User: The target is a bacterial protein containing a polymerase beta nucleotidyltransferase domain: MVAQEIRDIVSRFVEVVASRGIHIDKTMLYGSFATGTQTPDSDLDIAVISCDFGRDRYTEGKMLMQIAWRIDSRLHPVPVSIDSYMNDTWIPLIYEIREHGVEVS

The starting binder is a nanobody: QVQLQESGGGLVQPGGSLRLSCAASGFTEDILALRWYRQAPGEEREFVAFIPSFDDTTNYADSVKGRFTISRDNGKNTLYLQMNSLKPEDTAVYFCVAWLAFGGTSWGQGTQVTVSS

Modelled complex:
């Protein structure tokens, strides 16, 4: 169970992302906060899955980071296309998100 | 692939100063933010400072505010941490960390800072 504080932070982040016109298909918390092994300074690893991602990952990642930076310094977002999330399960990052991630927001 | 190498650590007396450097090499255009973390023996890693690659807005842990300054050399892929008014509790291995646009992080090997009389 992900703590309410973390869910609130993610909700604020997701709200700003959506306000920029990004269609969010799914938001997945992964890493130590998803497995309950976090410390106070652990990264808050968030995958934003969207049909609008996949064209320019650098620009997409930069945009997410610019939003995240202003909300909580632990937020480390990654843009993931819906196609990659569904089909690229051989990629270690996608595998971790799917197998050990927790859907939030 | 991004490689990070810290330098500038050492032994210093309380109240002294050190300047840490972190040289980034490899696919450095993937870097969206650079951070300093530290870890004292037997303790968990602690965030120290953060600077994004796309502007100069910085953030610091409360324990170092006013004493430490993070900066970067835009033309040389080098991150700095100026540490002033050092205290024994600043003793730790200091790590440079890059947050990457394609996901994931890259960590340096660390540089030891020891503050002792």
């Amino acid at each position: 169970m992900v703590a309410q504080e973390i869910r609130d932070i993610v909700s604020r982040f997701v709200e700003v992302v959506a306000s920029r016109g990004i269609h969010i298909d799914k938001t997945m918390l992964y890493g130590s906060f998803a497995t309950g092994t976090q410390t106070p300074d652990s990264d808050l690893d968030i995958a934003v899955i969207s049909c609008d991602f996949g064209r320019d990952r650098y620009t997409e990642g930069k945009m997410l980071m610019q939003i995240a930076w202003r909300i909580d310094s632990r937020l480390h977002p990654v843009p993931v296309s819906i196609d990659s999330y569904m089909n690229d399960t051989w990629i270690p990052l996608i595998y971790e998100i799917r197998e050990h991630g927790v859907e939030v927001s | 692939q991004v490689q990070l190498q810290e330098s500038g650590g050492g032994l210093v007396q309380p109240g002294g100063s050190l300047r840490l450097s972190c040289a980034a090499s490899g696919f450095t255009e993937d870097i969206l933010a650079l951070r300093w973390y530290r870890q004292a023996p037997g303790e968990e890693r602690e965030f120290v400072a953060f600077i994004p690659s796309f502007d100069d807005t910085t953030n610091y842990a409360d324990s170092v505010k006013g004493r430490f300054t993070i900066s970067r050399d835009n033309g040389k892929n080098t991150l700095y941490l100026q540490m002033n008014s050092l205290k024994p509790e600043d003793t730790a291995v200091y790590f440079c960390v890059a947050w990457l646009a394609f996901g994931g992080t890259s960590w340096g090997q660390g540089t030891q800072v020891t503050v002792s009389s």

Where does it sit?

Reply: Its CDRs cover a helical face carrying target Y58, K62, M65 and W69. Binder W99 reaches the neighbouring strand at target H76, and the framework meets a target loop around D41 and D43. Numbering is sequential along each chain, without an antibody scheme. All structures and outcomes here are model predictions, plausible but untested.

User: What happens with F to Y at position 50 and P to D at position 52, in the binder's CDR2?

Reply: The pair is predicted to be highly deleterious. Both original residues lie against target W69, with binder F50 also meeting target M65, but the mutant cannot be placed reliably. A hydroxyl and a charge may be costly to bury on this hydrophobic patch.

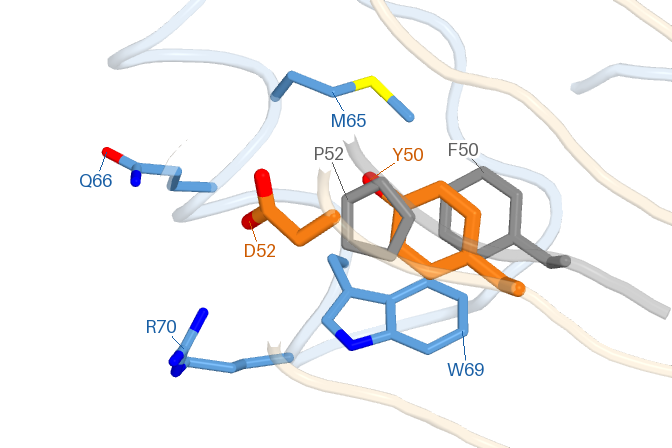
F to Y at position 50 and P to D at position 52 near target M65, Q66, W69 and R70, with old side chains gray, new ones orange and target residues blue. In every panel, a dashed line is a polar contact in that particular model; the text goes by what most predictions agree on, which may be fewer bonds.

User: And F to G at position 54, also in CDR2?

Reply: This is predicted to impair binding. The phenyl ring covers target K62, M65 and Q66, and without it the docking is uncertain. Glycine presumably leaves that stretch of helix bare.

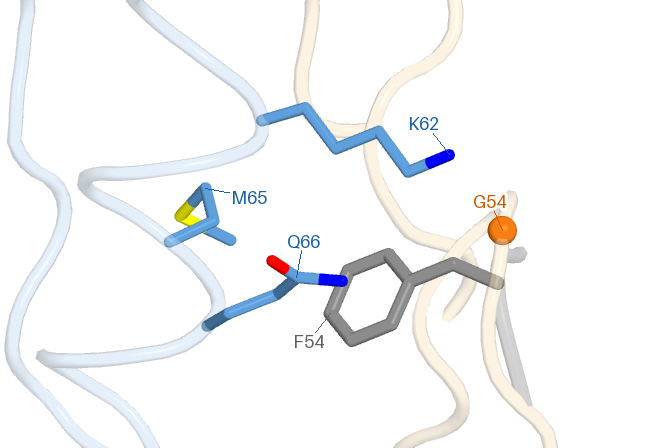
F to G at position 54, beside target K62, M65 and Q66.

User: What about P to L at position 52 with G to F at position 104, in CDR3?

Reply: This design is predicted to bind much more tightly and becomes the incumbent, the best so far, on which further mutations are made. Leucine keeps proline's contact with target W69, while position 104 only grazes target H76 either way. Leucine may fit the indole better, but the contacts explain little and neither mutation is isolated.

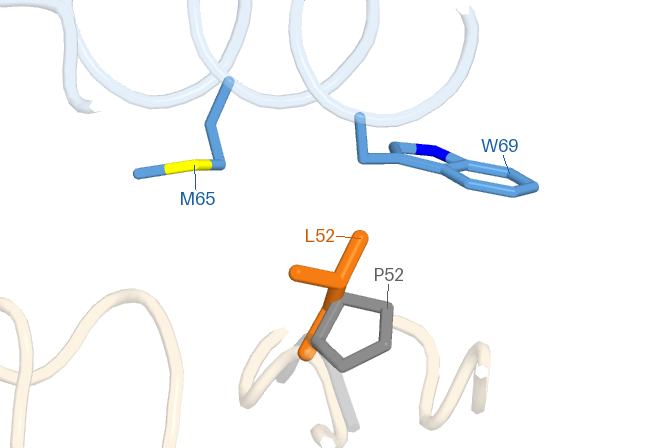
P to L at position 52, with target M65 and W69.

User: How does T to S at position 57 fare with A to G at position 101?

Reply: It is predicted to diminish binding sharply. Binder T57 in CDR2 rests on target W69, and binder A101 in CDR3 on target Y58. Each loses a methyl group, possibly weakening its hold on an aromatic ring, and no dependable complex emerges.

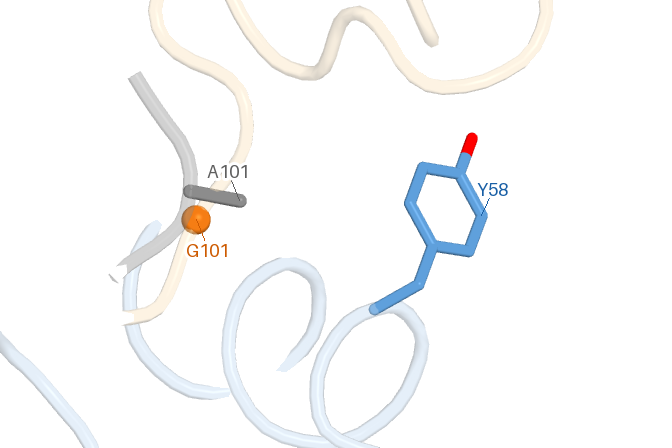
A to G at position 101, next to target Y58.

User: Suppose it is T to G at position 57 and F to G at position 102?

Reply: That is predicted to improve binding, so both mutations join the incumbent. Position 57 now only brushes target W69, and position 102, in CDR3, gives up close contact with target R57. However, binder D30 gains a salt bridge to that arginine, and binder F50 gains contact with target M65. Removing the ring may free the arginine to pair.

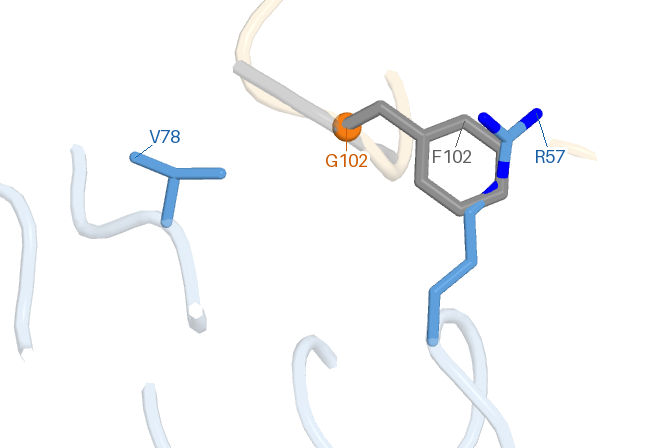
F to G at position 102, with target R57 and V78.

User: What does D to N at position 30 do alongside T to P at position 105?

Reply: The combination is predicted to be neutral and is not kept. Uncharged asparagine loses CDR1's salt bridge to target R57. Meanwhile proline draws closer to target H76 than threonine does, and binder F104 reaches target P92 and E96, perhaps compensating.

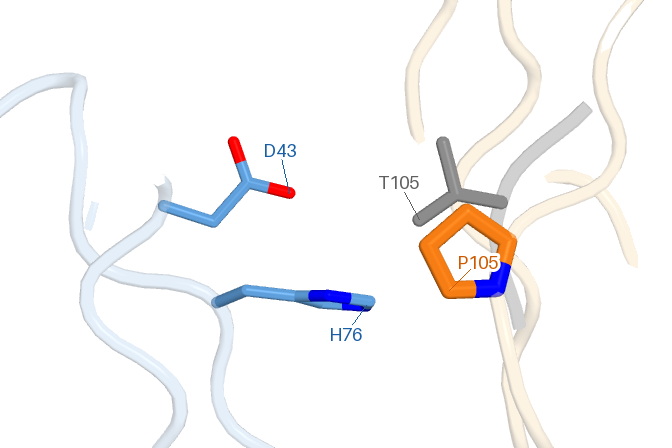
T to P at position 105, near target D43 and H76.

User: And W to L at position 99 with G to W at position 102, both in CDR3?

Reply: These are predicted to be severely damaging. Binder W99 spans target D43, M65, R74, L75 and H76, whereas leucine retains only M65 and H76. The new tryptophan leans on target R57, whose salt bridge to binder D30 disappears. Either loss could outweigh the polar bonds the binder gains at target D41 and D43.

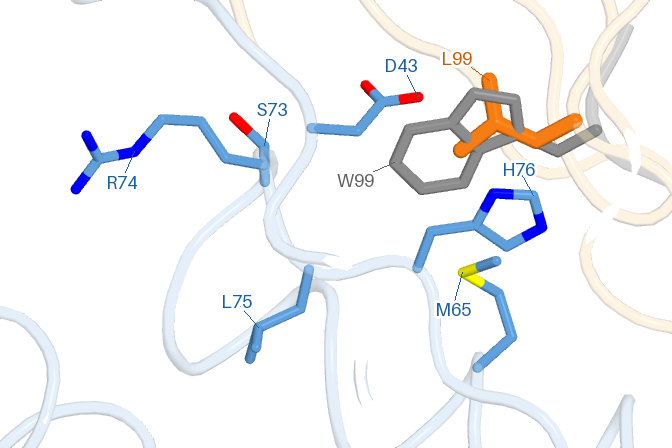
W to L at position 99, among target D43, M65, S73, R74, L75 and H76.

User: What of F to P at position 50 and L to I at position 52?

Reply: The mutant is predicted to bind far more weakly. In the incumbent both residues touch target M65 and W69; their replacements reach only W69. Binder W99 also loses target R74. Proline and beta-branched isoleucine may distort CDR2, despite a new salt bridge from binder D55 to target R70.

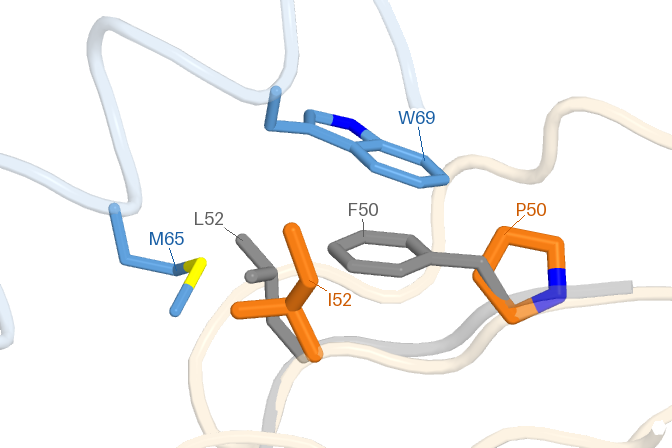
F to P at position 50 and L to I at position 52, against target M65 and W69.

User: How about G to K at position 57 with A to G at position 101?

Reply: Together they are predicted to impair binding greatly. Lysine adds contact with target W69, but glycine lets go of target Y58, and the salt bridge to target R57 breaks. Both trials with glycine at 101 fare poorly, suggesting the methyl matters, though neither tests it alone.

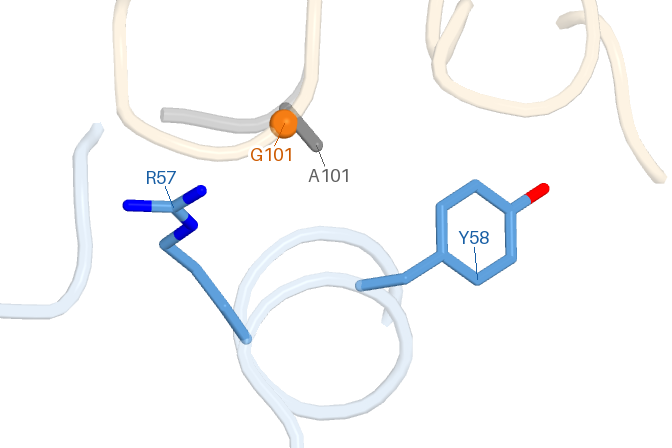
A to G at position 101, with target R57 and Y58.

User: What follows from W to P at position 99 and G to Q at position 103?

Reply: A strongly deleterious effect is predicted. The broad indole contact around target M65 and H76 is removed, and glutamine replaces a glycine that skims target Y30, H76 and V78. The binder has no clear placement, perhaps because proline cannot fill tryptophan's space and constrains CDR3.

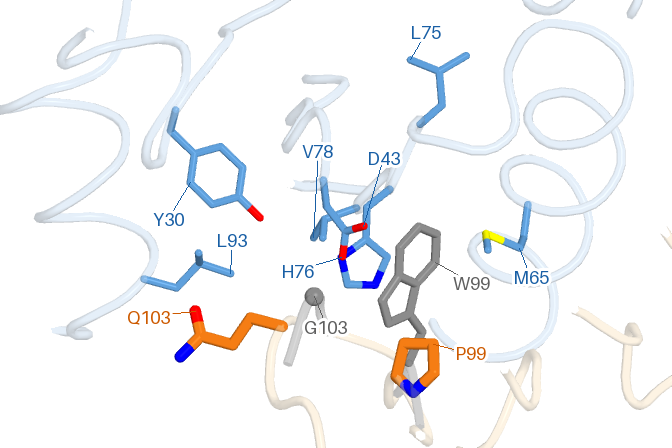
W to P at position 99 and G to Q at position 103, near target Y30, D43, M65, L75, H76, V78 and L93.

User: And F to M at position 50?

Reply: Methionine is predicted to boost binding and enters the incumbent. It keeps target W69 but drops target M65, while binder N59 now lies against W69 and hydrogen-bonds to its backbone. A slimmer, flexible side chain may let this neighbour settle closer.

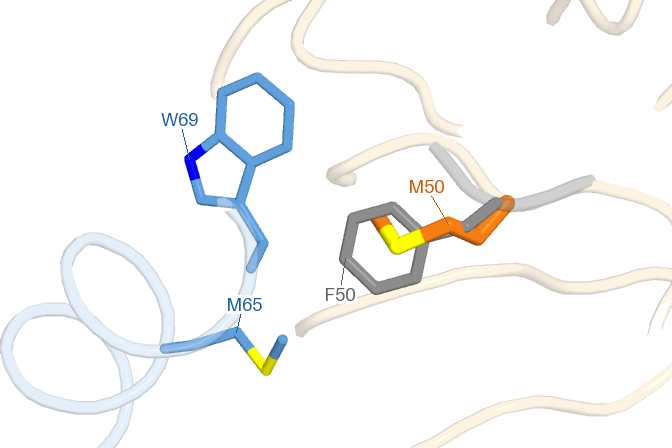
F to M at position 50, beside target M65 and W69.

User: What about M to L at position 50 with F to L at position 54?

Reply: This is predicted to be very damaging. The incumbent holds target W69 through position 50, and target K62, M65 and Q66 through position 54; the mutant's orientation is unresolved. Leucine is hydrophobic too, so shape probably matters at one or both positions.

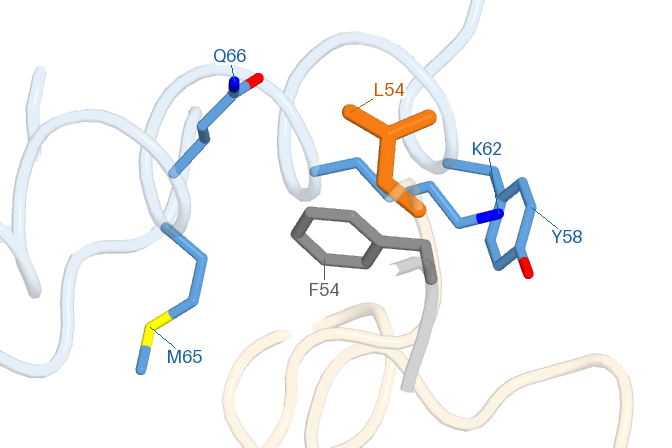
F to L at position 54, with target Y58, K62, M65 and Q66.

User: How does CDR3 take L to I at position 100 and A to L at position 101?

Reply: They are predicted to be tolerated, without displacing the incumbent. Position 100 loses a faint touch on target H76. Leucine at 101 keeps target Y58 and adds target R57, so there seems to be room beyond alanine's methyl.

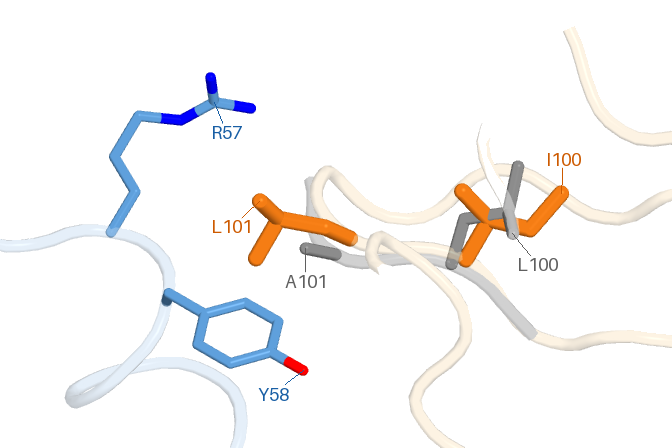
L to I at position 100 and A to L at position 101, near target R57 and Y58.

User: And G to V at position 103 with F to L at position 104?

Reply: The pair is predicted to diminish binding substantially. Valine presses against target V78 and L93, while leucine loses phenylalanine's light contacts with target R57 and H76. Binder N59 also slips off target W69, and binder W99 off target R74. Bulk at 103 may shift the whole interface.

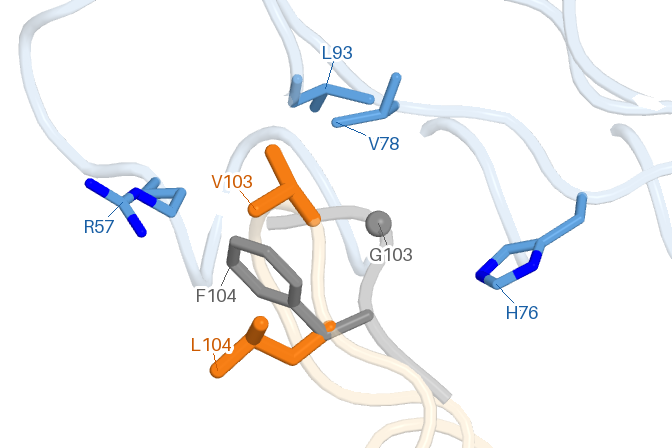
G to V at position 103 and F to L at position 104, with target R57, H76, V78 and L93.

User: What happens with D to F at position 30 and F to L at position 54?

Reply: Much weaker binding is predicted. Phenylalanine at 30 forfeits the salt bridge to target R57 and finds no lasting partner. Leucine keeps target K62 but misses M65 and Q66, and binder N59 loses its backbone hydrogen bond. Position 54 seems to need the ring's reach, though both mutations may contribute.

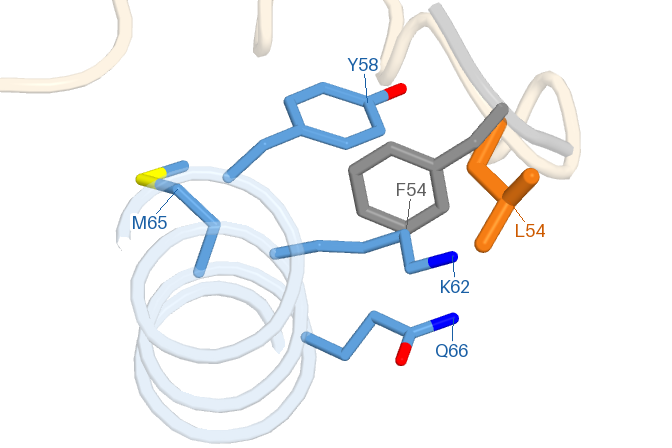
F to L at position 54, beside target Y58, K62, M65 and Q66.

User: What about S to Q at position 53 and T to V at position 58, in CDR2?

Reply: These are predicted to be neutral, so the incumbent stays. Position 53 loses a glancing contact with target Y58, and position 58 remains at the fringe of target W69. Both appear peripheral.

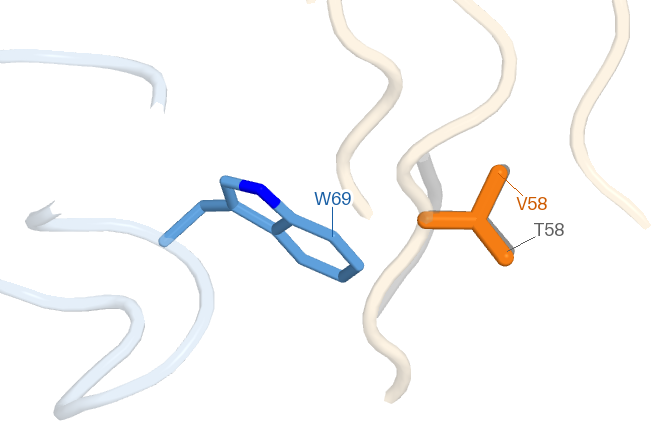
T to V at position 58, near target W69.

User: Which design is best overall?

Reply: The one carrying M50, L52, G57, G102 and F104, which is predicted to bind far more tightly than the start, with a confidently modelled interface: QVQLQESGGGLVQPGGSLRLSCAASGFTEDILALRWYRQAPGEEREFVAMILSFDDGTNYADSVKGRFTISRDNGKNTLYLQMNSLKPEDTAVYFCVAWLAGGFTSWGQGTQVTVSS

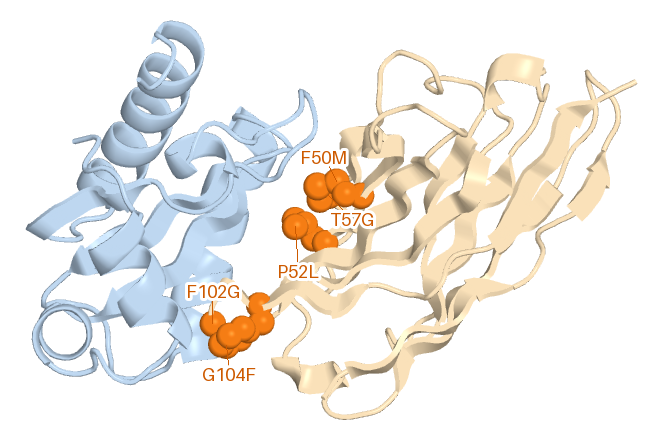
The final complex, with the target pale blue, the binder pale orange and side chains that differ from the start as orange spheres.

User: What does this target want from a binder?

Reply: The predictions favor hydrophobic cover for target M65 and W69: flexible methionine at binder position 50, leucine at 52 and phenylalanine at 54, with binder N59 bonding to the target backbone. They favor tryptophan at 99 spanning helix and strand, and a nonpolar side chain at 101 against target Y58. Binder D30 pairs with target R57 when position 102 is glycine, though that bridge appears expendable. Binder L32, R35, Y37, E44 and F47 also contact the target but are never varied.

The predictions disfavor shrinking 54 or 99, glycine at 101, polar groups or proline at 50, charge at 52, and bulk at 102 or 103. Most of these warnings come from paired mutations, so individual blame remains uncertain.